# Antibody Fv mutations against HndB

The target was NADP-reducing hydrogenase subunit HndB from Anaerolineae.

Target sequence: MDRIRSLDDLKKAKDSALQKEREEAEKHRFQVRVSLGSCGIAVGAAETFEALERLIVEKEANGVLLKKVGCIGLCSLEPVIQVAETDRPQVTYGKVTPAVARRIFAEHIEKGLVVQEFVVEKI

Starting Fv, each chain numbered sequentially: VH: EVKLVESGGGLVQPGGSLKLSCAASGIDFSKTSMSWVRQTPEKRLEWVAYIRGVSGDTYYPDTVKGRFTISRDNAKNSLYLQMSSLRSEDTAMYYCARIPSPFGSPRDKYVWGAGTTVTVSS VL: DIQMTQSPSSLSASLGGKVTITCKASQDIGDRLAWYQHKPGKGPRLLIQYASTLQPDIPSRFTGSGSGRDYSFSISNLEPEDIAIYYCLQYFDDYTFGGGTQLEIK

Co-folded model of the target and the binder:
Amino acid sequence: MDRIRSLDDLKKAKDSALQKEREEAEKHRFQVRVSLGSCGIAVGAAETFEALERLIVEKEANGVLLKKVGCIGLCSLEPVIQVAETDRPQVTYGKVTPAVARRIFAEHIEKGLVVQEFVVEKI
Amino acid sequence: EVKLVESGGGLVQPGGSLKLSCAASGIDFSKTSMSWVRQTPEKRLEWVAYIRGVSGDTYYPDTVKGRFTISRDNAKNSLYLQMSSLRSEDTAMYYCARIPSPFGSPRDKYVWGAGTTVTVSS
Amino acid sequence: DIQMTQSPSSLSASLGGKVTITCKASQDIGDRLAWYQHKPGKGPRLLIQYASTLQPDIPSRFTGSGSGRDYSFSISNLEPEDIAIYYCLQYFDDYTFGGGTQLEIK
Repeated sequence: MDRIRSLDDLKKAKDSALQKEREEAEKHRFQVRVSLGSCGIAVGAAETFEALERLIVEKEANGVLLKKVGCIGLCSLEPVIQVAETDRPQVTYGKVTPAVARRIFAEHIEKGLVVQEFVVEKI
Repeated sequence: EVKLVESGGGLVQPGGSLKLSCAASGIDFSKTSMSWVRQTPEKRLEWVAYIRGVSGDTYYPDTVKGRFTISRDNAKNSLYLQMSSLRSEDTAMYYCARIPSPFGSPRDKYVWGAGTTVTVSS
Repeated sequence: DIQMTQSPSSLSASLGGKVTITCKASQDIGDRLAWYQHKPGKGPRLLIQYASTLQPDIPSRFTGSGSGRDYSFSISNLEPEDIAIYYCLQYFDDYTFGGGTQLEIK
């Protein structure tokens, strides 16, 4: 079994991961994370993800990186998404139905205007 | 390398019609939104038409709405601008362009052609 | 309709110097602002998008800043190749170009 065998090997692995993350940020102005734990799936988070996926294709939004993430401990607020724009604070939204996701895309992603009605505590 | 090459410009009388063409290469044309932008003799830049790649939806400013029609042929990687009811104020250099969107990748190629001249004169 | 007021309309500066051009939008445009360079016989060249993001292969002596309604563009260490007309473009709602700035170098 190959392993990291020294503090130098661990540092090299960390530095490589940080460089890759910087490179992805240069390709994408936005990162959108959809929580797809069991709580979210039960209340339609998969449909929310699919709505965003269709919007990205339809609007040719190649500056938006859409990710699936696990549950973040906010089950009562699901479906939950997180929107991060380069050089701006991340915003967490709750109770994001497909219709709310389309509105967040149109206002926050397209126009830079946070949709305050659905904001949850910023993390 | 992304290249956009316009053609079809010329001299036309007021009230006339003209169809501009743009040949695109080096991009995934069918998934790329495209624009026509003109530069007037006074060196002002004015957007005149926009067409989405995927949906095919079209958009125009009020100054040309109803007179200009943007279209595309994805099989030929070609963009078109049909102009009708031309006026002297439509005299300009017309550019085929890919211009930024509110959510586009900073790494994308946003390029313009060299332009084709339209002169509307009696 | 969003209006863009670009200033100045022309300017003249010395080689190696620095110039600044401004654009003011009629409303907040959420940093959806680009800067273009236009030389005769060629299509406009995109220099900056998102108010401050330099395009690939554009020299770092070109810079952009601002937010909301007020945006600035600067060229430092001026070179003869910088003679051009410069335009801002808002792409927040439809598209509006600034009136342009002719740069001359003495």

Every structure and every effect on binding reported here came from computation, not experiment.

## Heavy-chain Val54→Ile

In the starting design, the first incumbent, heavy-chain Val54 lay against target Glu58 and Glu60, its backbone hydrogen-bonded to Glu60. The Ile variant was predicted to be inconsequential and was not kept. Ile retained the Glu60 contacts and exchanged Glu58 for Val57, apparently an even trade.

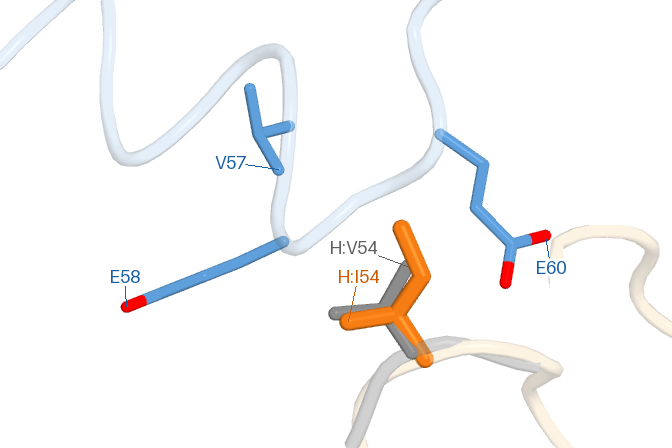
Heavy-chain Val54→Ile beside target Val57, Glu58 and Glu60, with the old side chain gray, the new one orange and target residues blue. Each close-up shows one of several predicted models, with close polar atoms joined by dashes; the text counts only contacts that most of the models share.

## Light-chain Phe92→Asp

Light-chain Phe92 rested against target Lys111. Swapped into the incumbent, Asp severely impaired predicted binding and was discarded. The complex could not be modelled reliably. Losing the ring and placing a negative charge near target Glu110 may both have hurt.

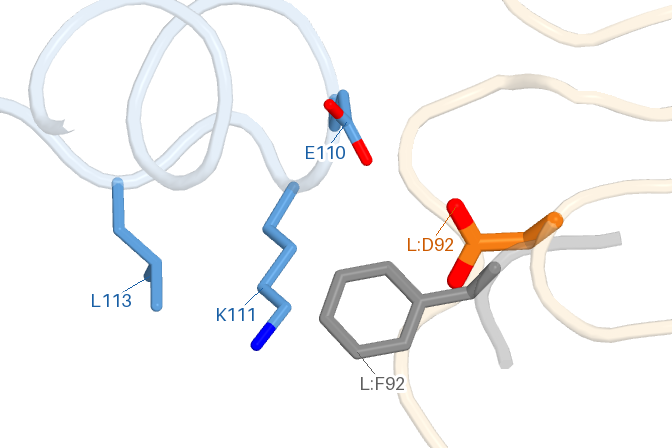
Light-chain Phe92→Asp with target Glu110, Lys111 and Leu113.

## Heavy-chain Gly53→Thr

The backbone of heavy-chain Gly53 hydrogen-bonded to target Glu60. With Thr, the modelled association deteriorated, so Gly stayed. Thr kept that bond and leaned on Glu60, but heavy-chain Ser33 lost its backbone bond to the same residue, suggesting that the added bulk disturbed the fit.

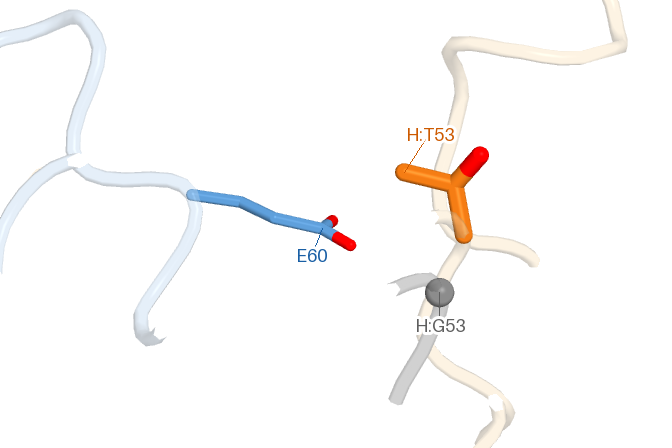
Heavy-chain Gly53→Thr with target Glu60.

## Light-chain Asp31→Arg

Light-chain Asp31 only grazed target Arg88. Predicted affinity following mutation to Arg turned out lower, and the incumbent stood. The new arginine sat near target Arg29, while light-chain Arg32 lost its salt bridge to target Glu85. More positive charge probably suited this already basic patch poorly.

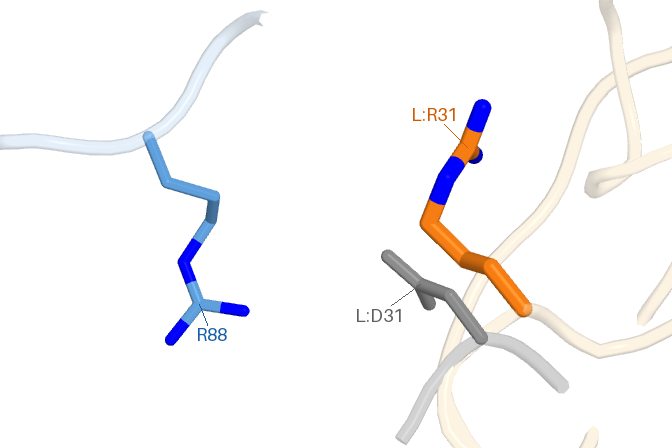
Light-chain Asp31→Arg with target Arg88.

## Heavy-chain Asp108→Asn

Heavy-chain Asp108 hydrogen-bonded to target Asn62. The Asn variant was expected to bind neither more strongly nor more weakly, and Asp was retained. Asn also bonded to Asn62, so the contact apparently needed no charge.

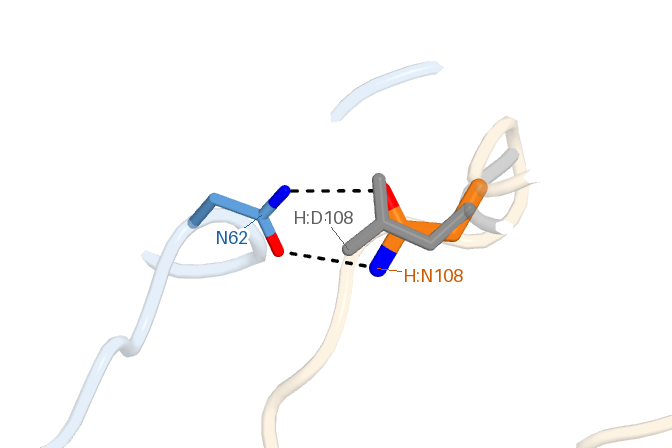
Heavy-chain Asp108→Asn with target Asn62.

## Light-chain Tyr50→Thr

Light-chain Tyr50 lay against target Arg29. Checked in silico, Thr looked like a major downgrade and was dropped. No trustworthy binding arrangement emerged. Aromatic rings pair well with arginine's flat, charged end, and short Thr presumably offered no substitute.

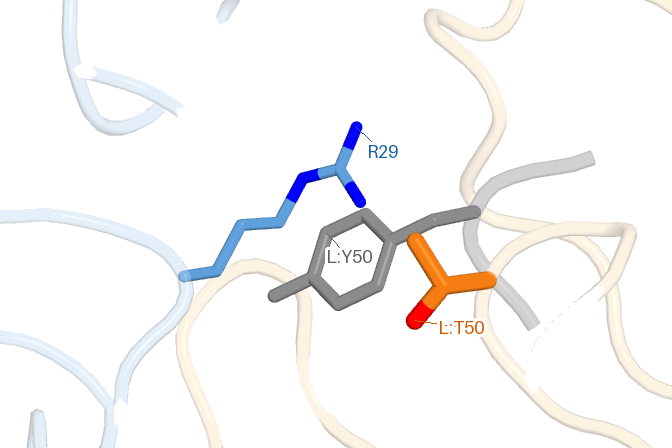
Light-chain Tyr50→Thr with target Arg29.

## Heavy-chain Ser33→Glu

Heavy-chain Ser33 hydrogen-bonded to target Glu60 through both side chain and backbone. The Glu variant was predicted to be detrimental and was set aside. Glu33 found no lasting partner, and new Glu60 contacts from heavy-chain Arg52 and Ser55 did not compensate. Replacing a hydrogen-bond donor with a like charge was the probable fault.

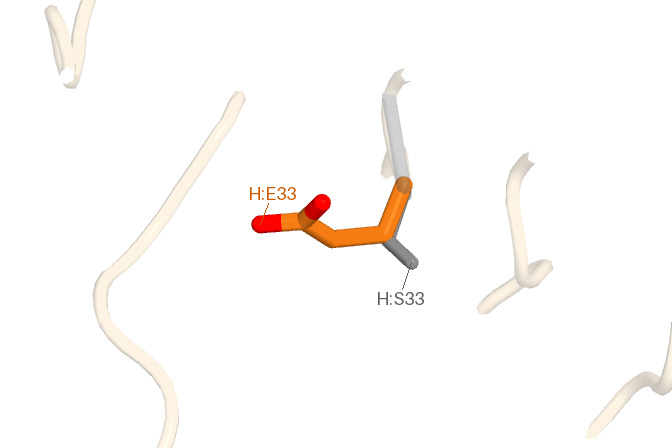
Heavy-chain Ser33→Glu, with the earlier binder laid onto the new pose and no target residue near enough to draw.

## Heavy-chain Ser55→Thr

Heavy-chain Ser55 had no consistent contact with the target. Introducing Thr boosted predicted binding, and this variant became the incumbent. Thr55 settled against target Glu58; its extra methyl group plausibly added contact surface while preserving the hydroxyl.

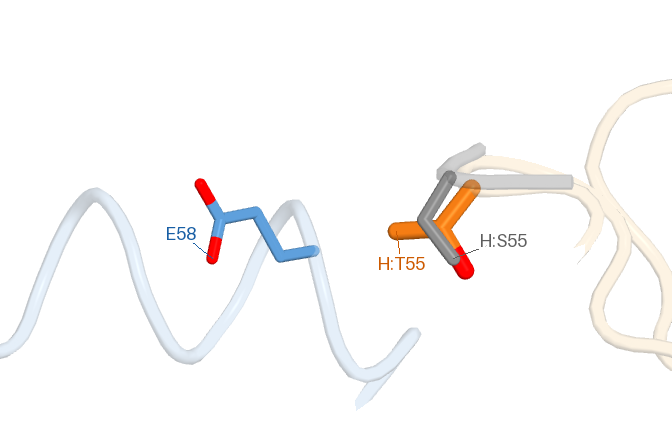
Heavy-chain Ser55→Thr with target Glu58.

## Light-chain Arg32→Phe

Light-chain Arg32 formed a salt bridge with target Glu85 and hydrogen-bonded to the Ile109 backbone, although it sat near the like-charged Arg29 and Arg88. With Phe, the computed association deteriorated sharply, so Arg stayed. The variant's placement on the target was uncertain. A phenyl ring could supply neither polar interaction, which likely outweighed any relief from repulsion.

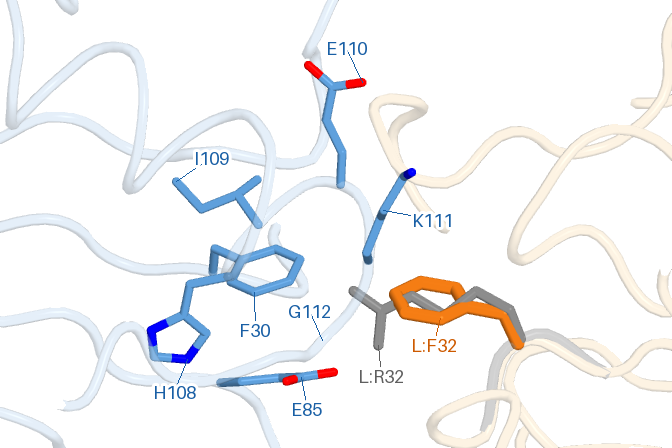
Light-chain Arg32→Phe laid onto the earlier design's pose, near target Phe30, Glu85 and His108 through Gly112.

## Light-chain Gly30→Asn

Light-chain Gly30 just brushed target Arg88. Predicted affinity with Asn turned out higher, and the mutation joined the incumbent. Asn30 hydrogen-bonded to target Arg88 and the Lys111 backbone. An amide can both donate and accept hydrogen bonds, which probably suited this polar spot.

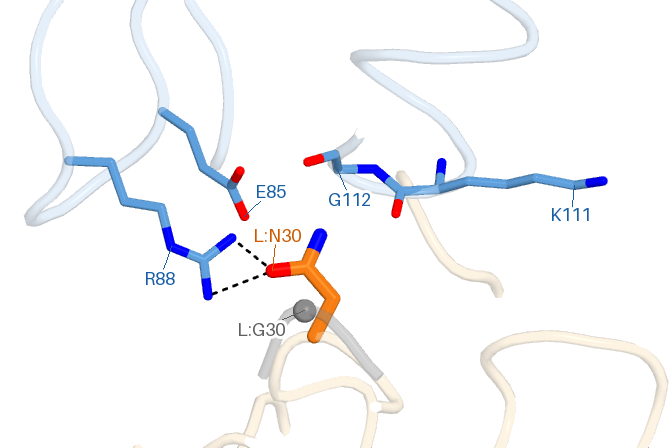
Light-chain Gly30→Asn with target Glu85, Arg88, Lys111 and Gly112.

## Heavy-chain Ser105→Pro

Heavy-chain Ser105 hydrogen-bonded to the backbone of target Lys27 and touched Asn62. The expected effect of Pro was stronger binding, and it was carried forward. Pro gave up the hydrogen bond but nestled against both residues, perhaps stiffening CDR-H3 in a useful shape. Elsewhere, heavy-chain Tyr50 and Arg52 engaged target Glu60 while two backbone bonds to it disappeared, so the gain may not have been purely local.

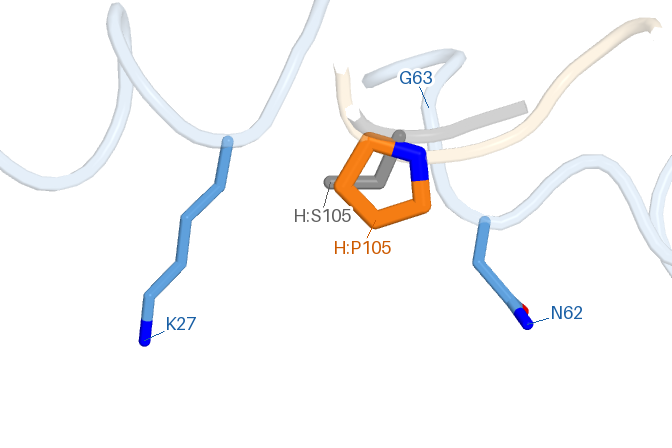
Heavy-chain Ser105→Pro with target Lys27, Asn62 and Gly63.

## Heavy-chain Phe103→Gly

Heavy-chain Phe103 sat among target Lys59, Ala61, Phe105, Ile109 and Glu110, with backbone-to-backbone hydrogen bonds to Asn62 and Gly63. In silico, Gly looked like a wash and was not adopted. Only the Gly63 bond survived at this position, and contacts around target Glu60 rearranged. The contacts did not explain why losing the ring cost so little.

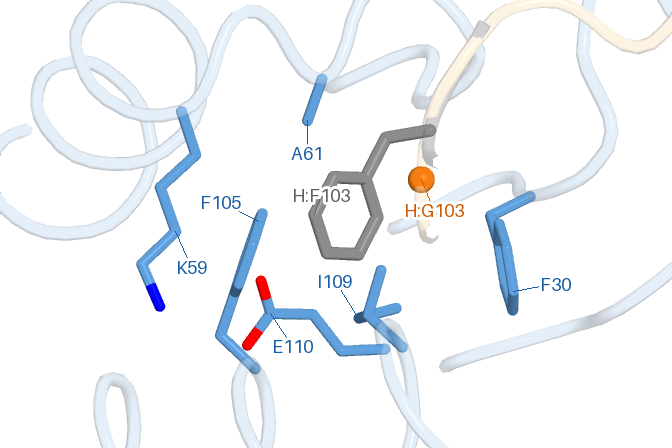
Heavy-chain Phe103→Gly with target Phe30, Lys59, Ala61, Phe105, Ile109 and Glu110.

## Light-chain Phe92→Tyr

By now light-chain Phe92 rested on target Glu110. The Tyr variant was predicted to be detrimental, and Phe remained. Tyr instead touched target Lys111 and hydrogen-bonded to its backbone, but salt bridges from light-chain Asp31 to target Arg29 and from heavy-chain Arg52 to target Glu60 were lost. Together with the Asp result, this suggested a preference for a nonpolar ring.

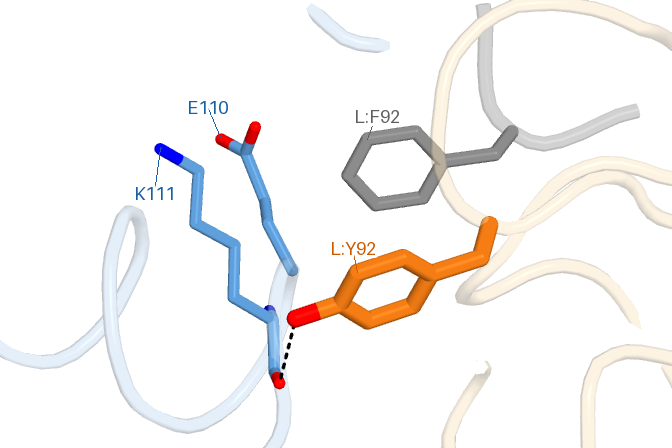
Light-chain Phe92→Tyr with target Glu110 and Lys111.

## Light-chain Tyr50→Leu

Light-chain Tyr50 still lay against target Arg29. Swapped into the incumbent, Leu greatly impaired modelled binding and was rejected. It reached Arg29, but heavy-chain Pro106 no longer did, and heavy-chain Arg52 lost its salt bridge. With Thr also faring badly, the aromatic side chain seemed to matter more than contact alone.

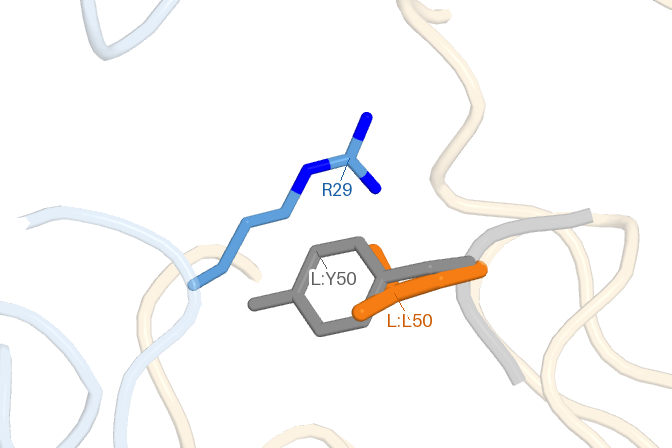
Light-chain Tyr50→Leu with target Arg29.

## Light-chain Arg32→Lys

In the incumbent, light-chain Arg32 hydrogen-bonded to the backbones of target Ile109 and Glu110. With Lys, the predicted association worsened markedly, so Arg was kept. Lys made only glancing contact with Glu110. Charge alone was apparently insufficient: like Phe, Lys lacked the guanidinium group that can bridge neighbouring carbonyls at a helix end.

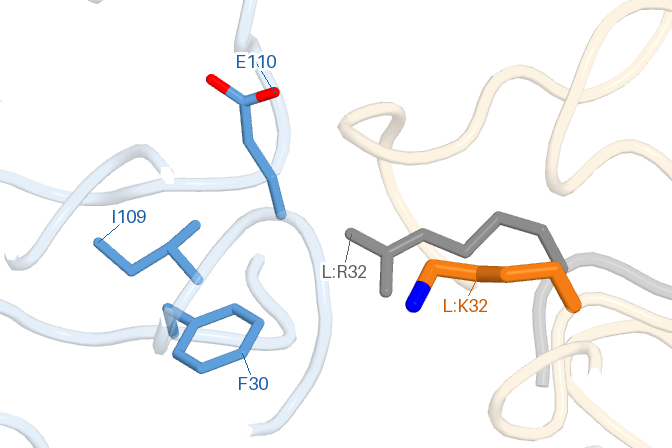
Light-chain Arg32→Lys with target Phe30, Ile109 and Glu110.

## Heavy-chain Phe103→Leu

Heavy-chain Phe103 still occupied the site around target Ala61, Phe105 and Ile109. Computed affinity with Leu was essentially unchanged, and so was the incumbent. Leu preserved both backbone bonds and all the side-chain contacts except target Lys59. Since Gly was also tolerated, the backbone may have mattered more than the side chain.

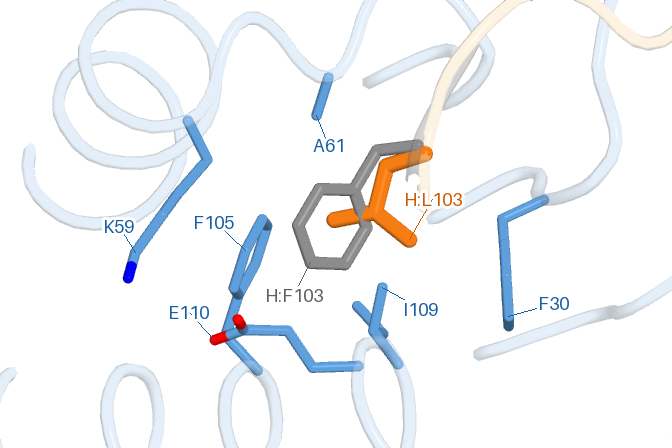
Heavy-chain Phe103→Leu with target Phe30, Lys59, Ala61, Phe105, Ile109 and Glu110.

## Light-chain Asn30→Gly

Light-chain Asn30 now hydrogen-bonded to the backbone of target Glu110 and lay against Lys111. The expected effect of reverting to Gly was much weaker binding, so Asn stayed. Gly merely skimmed target Arg88, and heavy-chain Tyr50 and Arg52 lost their bonds to target Glu60. The amide probably helped hold the whole Fv in position.

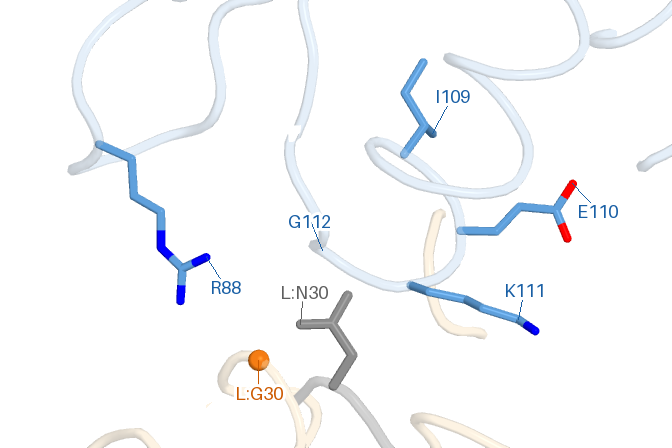
Light-chain Asn30→Gly with target Arg88 and Ile109 through Gly112.

## The resulting design and the target's preferences

The best design carried heavy-chain Ser55→Thr and Ser105→Pro with light-chain Gly30→Asn. It was predicted to bind far better than the start, through a confidently modelled interface.

Final sequence: VH: EVKLVESGGGLVQPGGSLKLSCAASGIDFSKTSMSWVRQTPEKRLEWVAYIRGVTGDTYYPDTVKGRFTISRDNAKNSLYLQMSSLRSEDTAMYYCARIPSPFGPPRDKYVWGAGTTVTVSS VL: DIQMTQSPSSLSASLGGKVTITCKASQDINDRLAWYQHKPGKGPRLLIQYASTLQPDIPSRFTGSGSGRDYSFSISNLEPEDIAIYYCLQYFDDYTFGGGTQLEIK

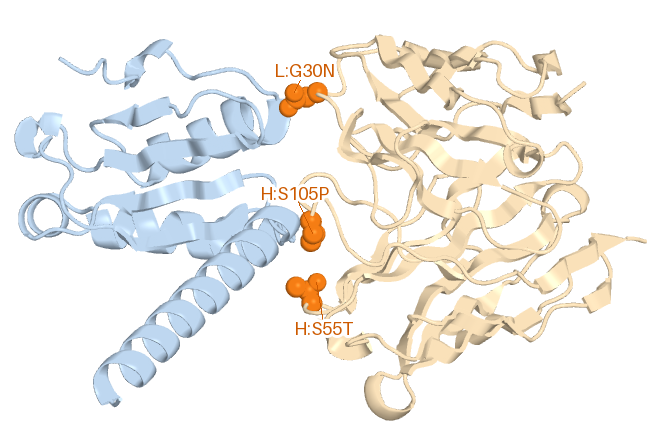
The whole final complex, with the target pale blue, the binder pale orange and side chains that differ from the start as orange spheres.

The predictions favored specific light-chain side chains at two patches. Target Ile109 through Lys111 called for Arg32 and Asn30 to bond to the backbone, with nonpolar Phe92 alongside. Target Arg29 called for aromatic Tyr50 and for acidic Asp31, which also formed a salt bridge with target Arg88.

On the heavy chain, the models favored surrounding target Glu60 with the hydrogen-bond donors Ser33, Tyr50 and Arg52, and keeping Gly53 small. Thr was preferred to Ser at 55, although its contact with target Glu58 did not persist in the final model. Pro105 and Pro106 suited the stretch around target Lys27. Heavy-chain positions 54, 103 and 108 tolerated the replacements tried, with 103 always keeping its backbone bond to target Gly63.

The predictions argued against a negative charge facing target Glu60, added positive charge beside target Arg29 and Arg88, and polar replacements for light-chain Phe92. They also strongly disfavored giving up the light chain's Asn30 amide, Arg32 guanidinium or Tyr50 ring.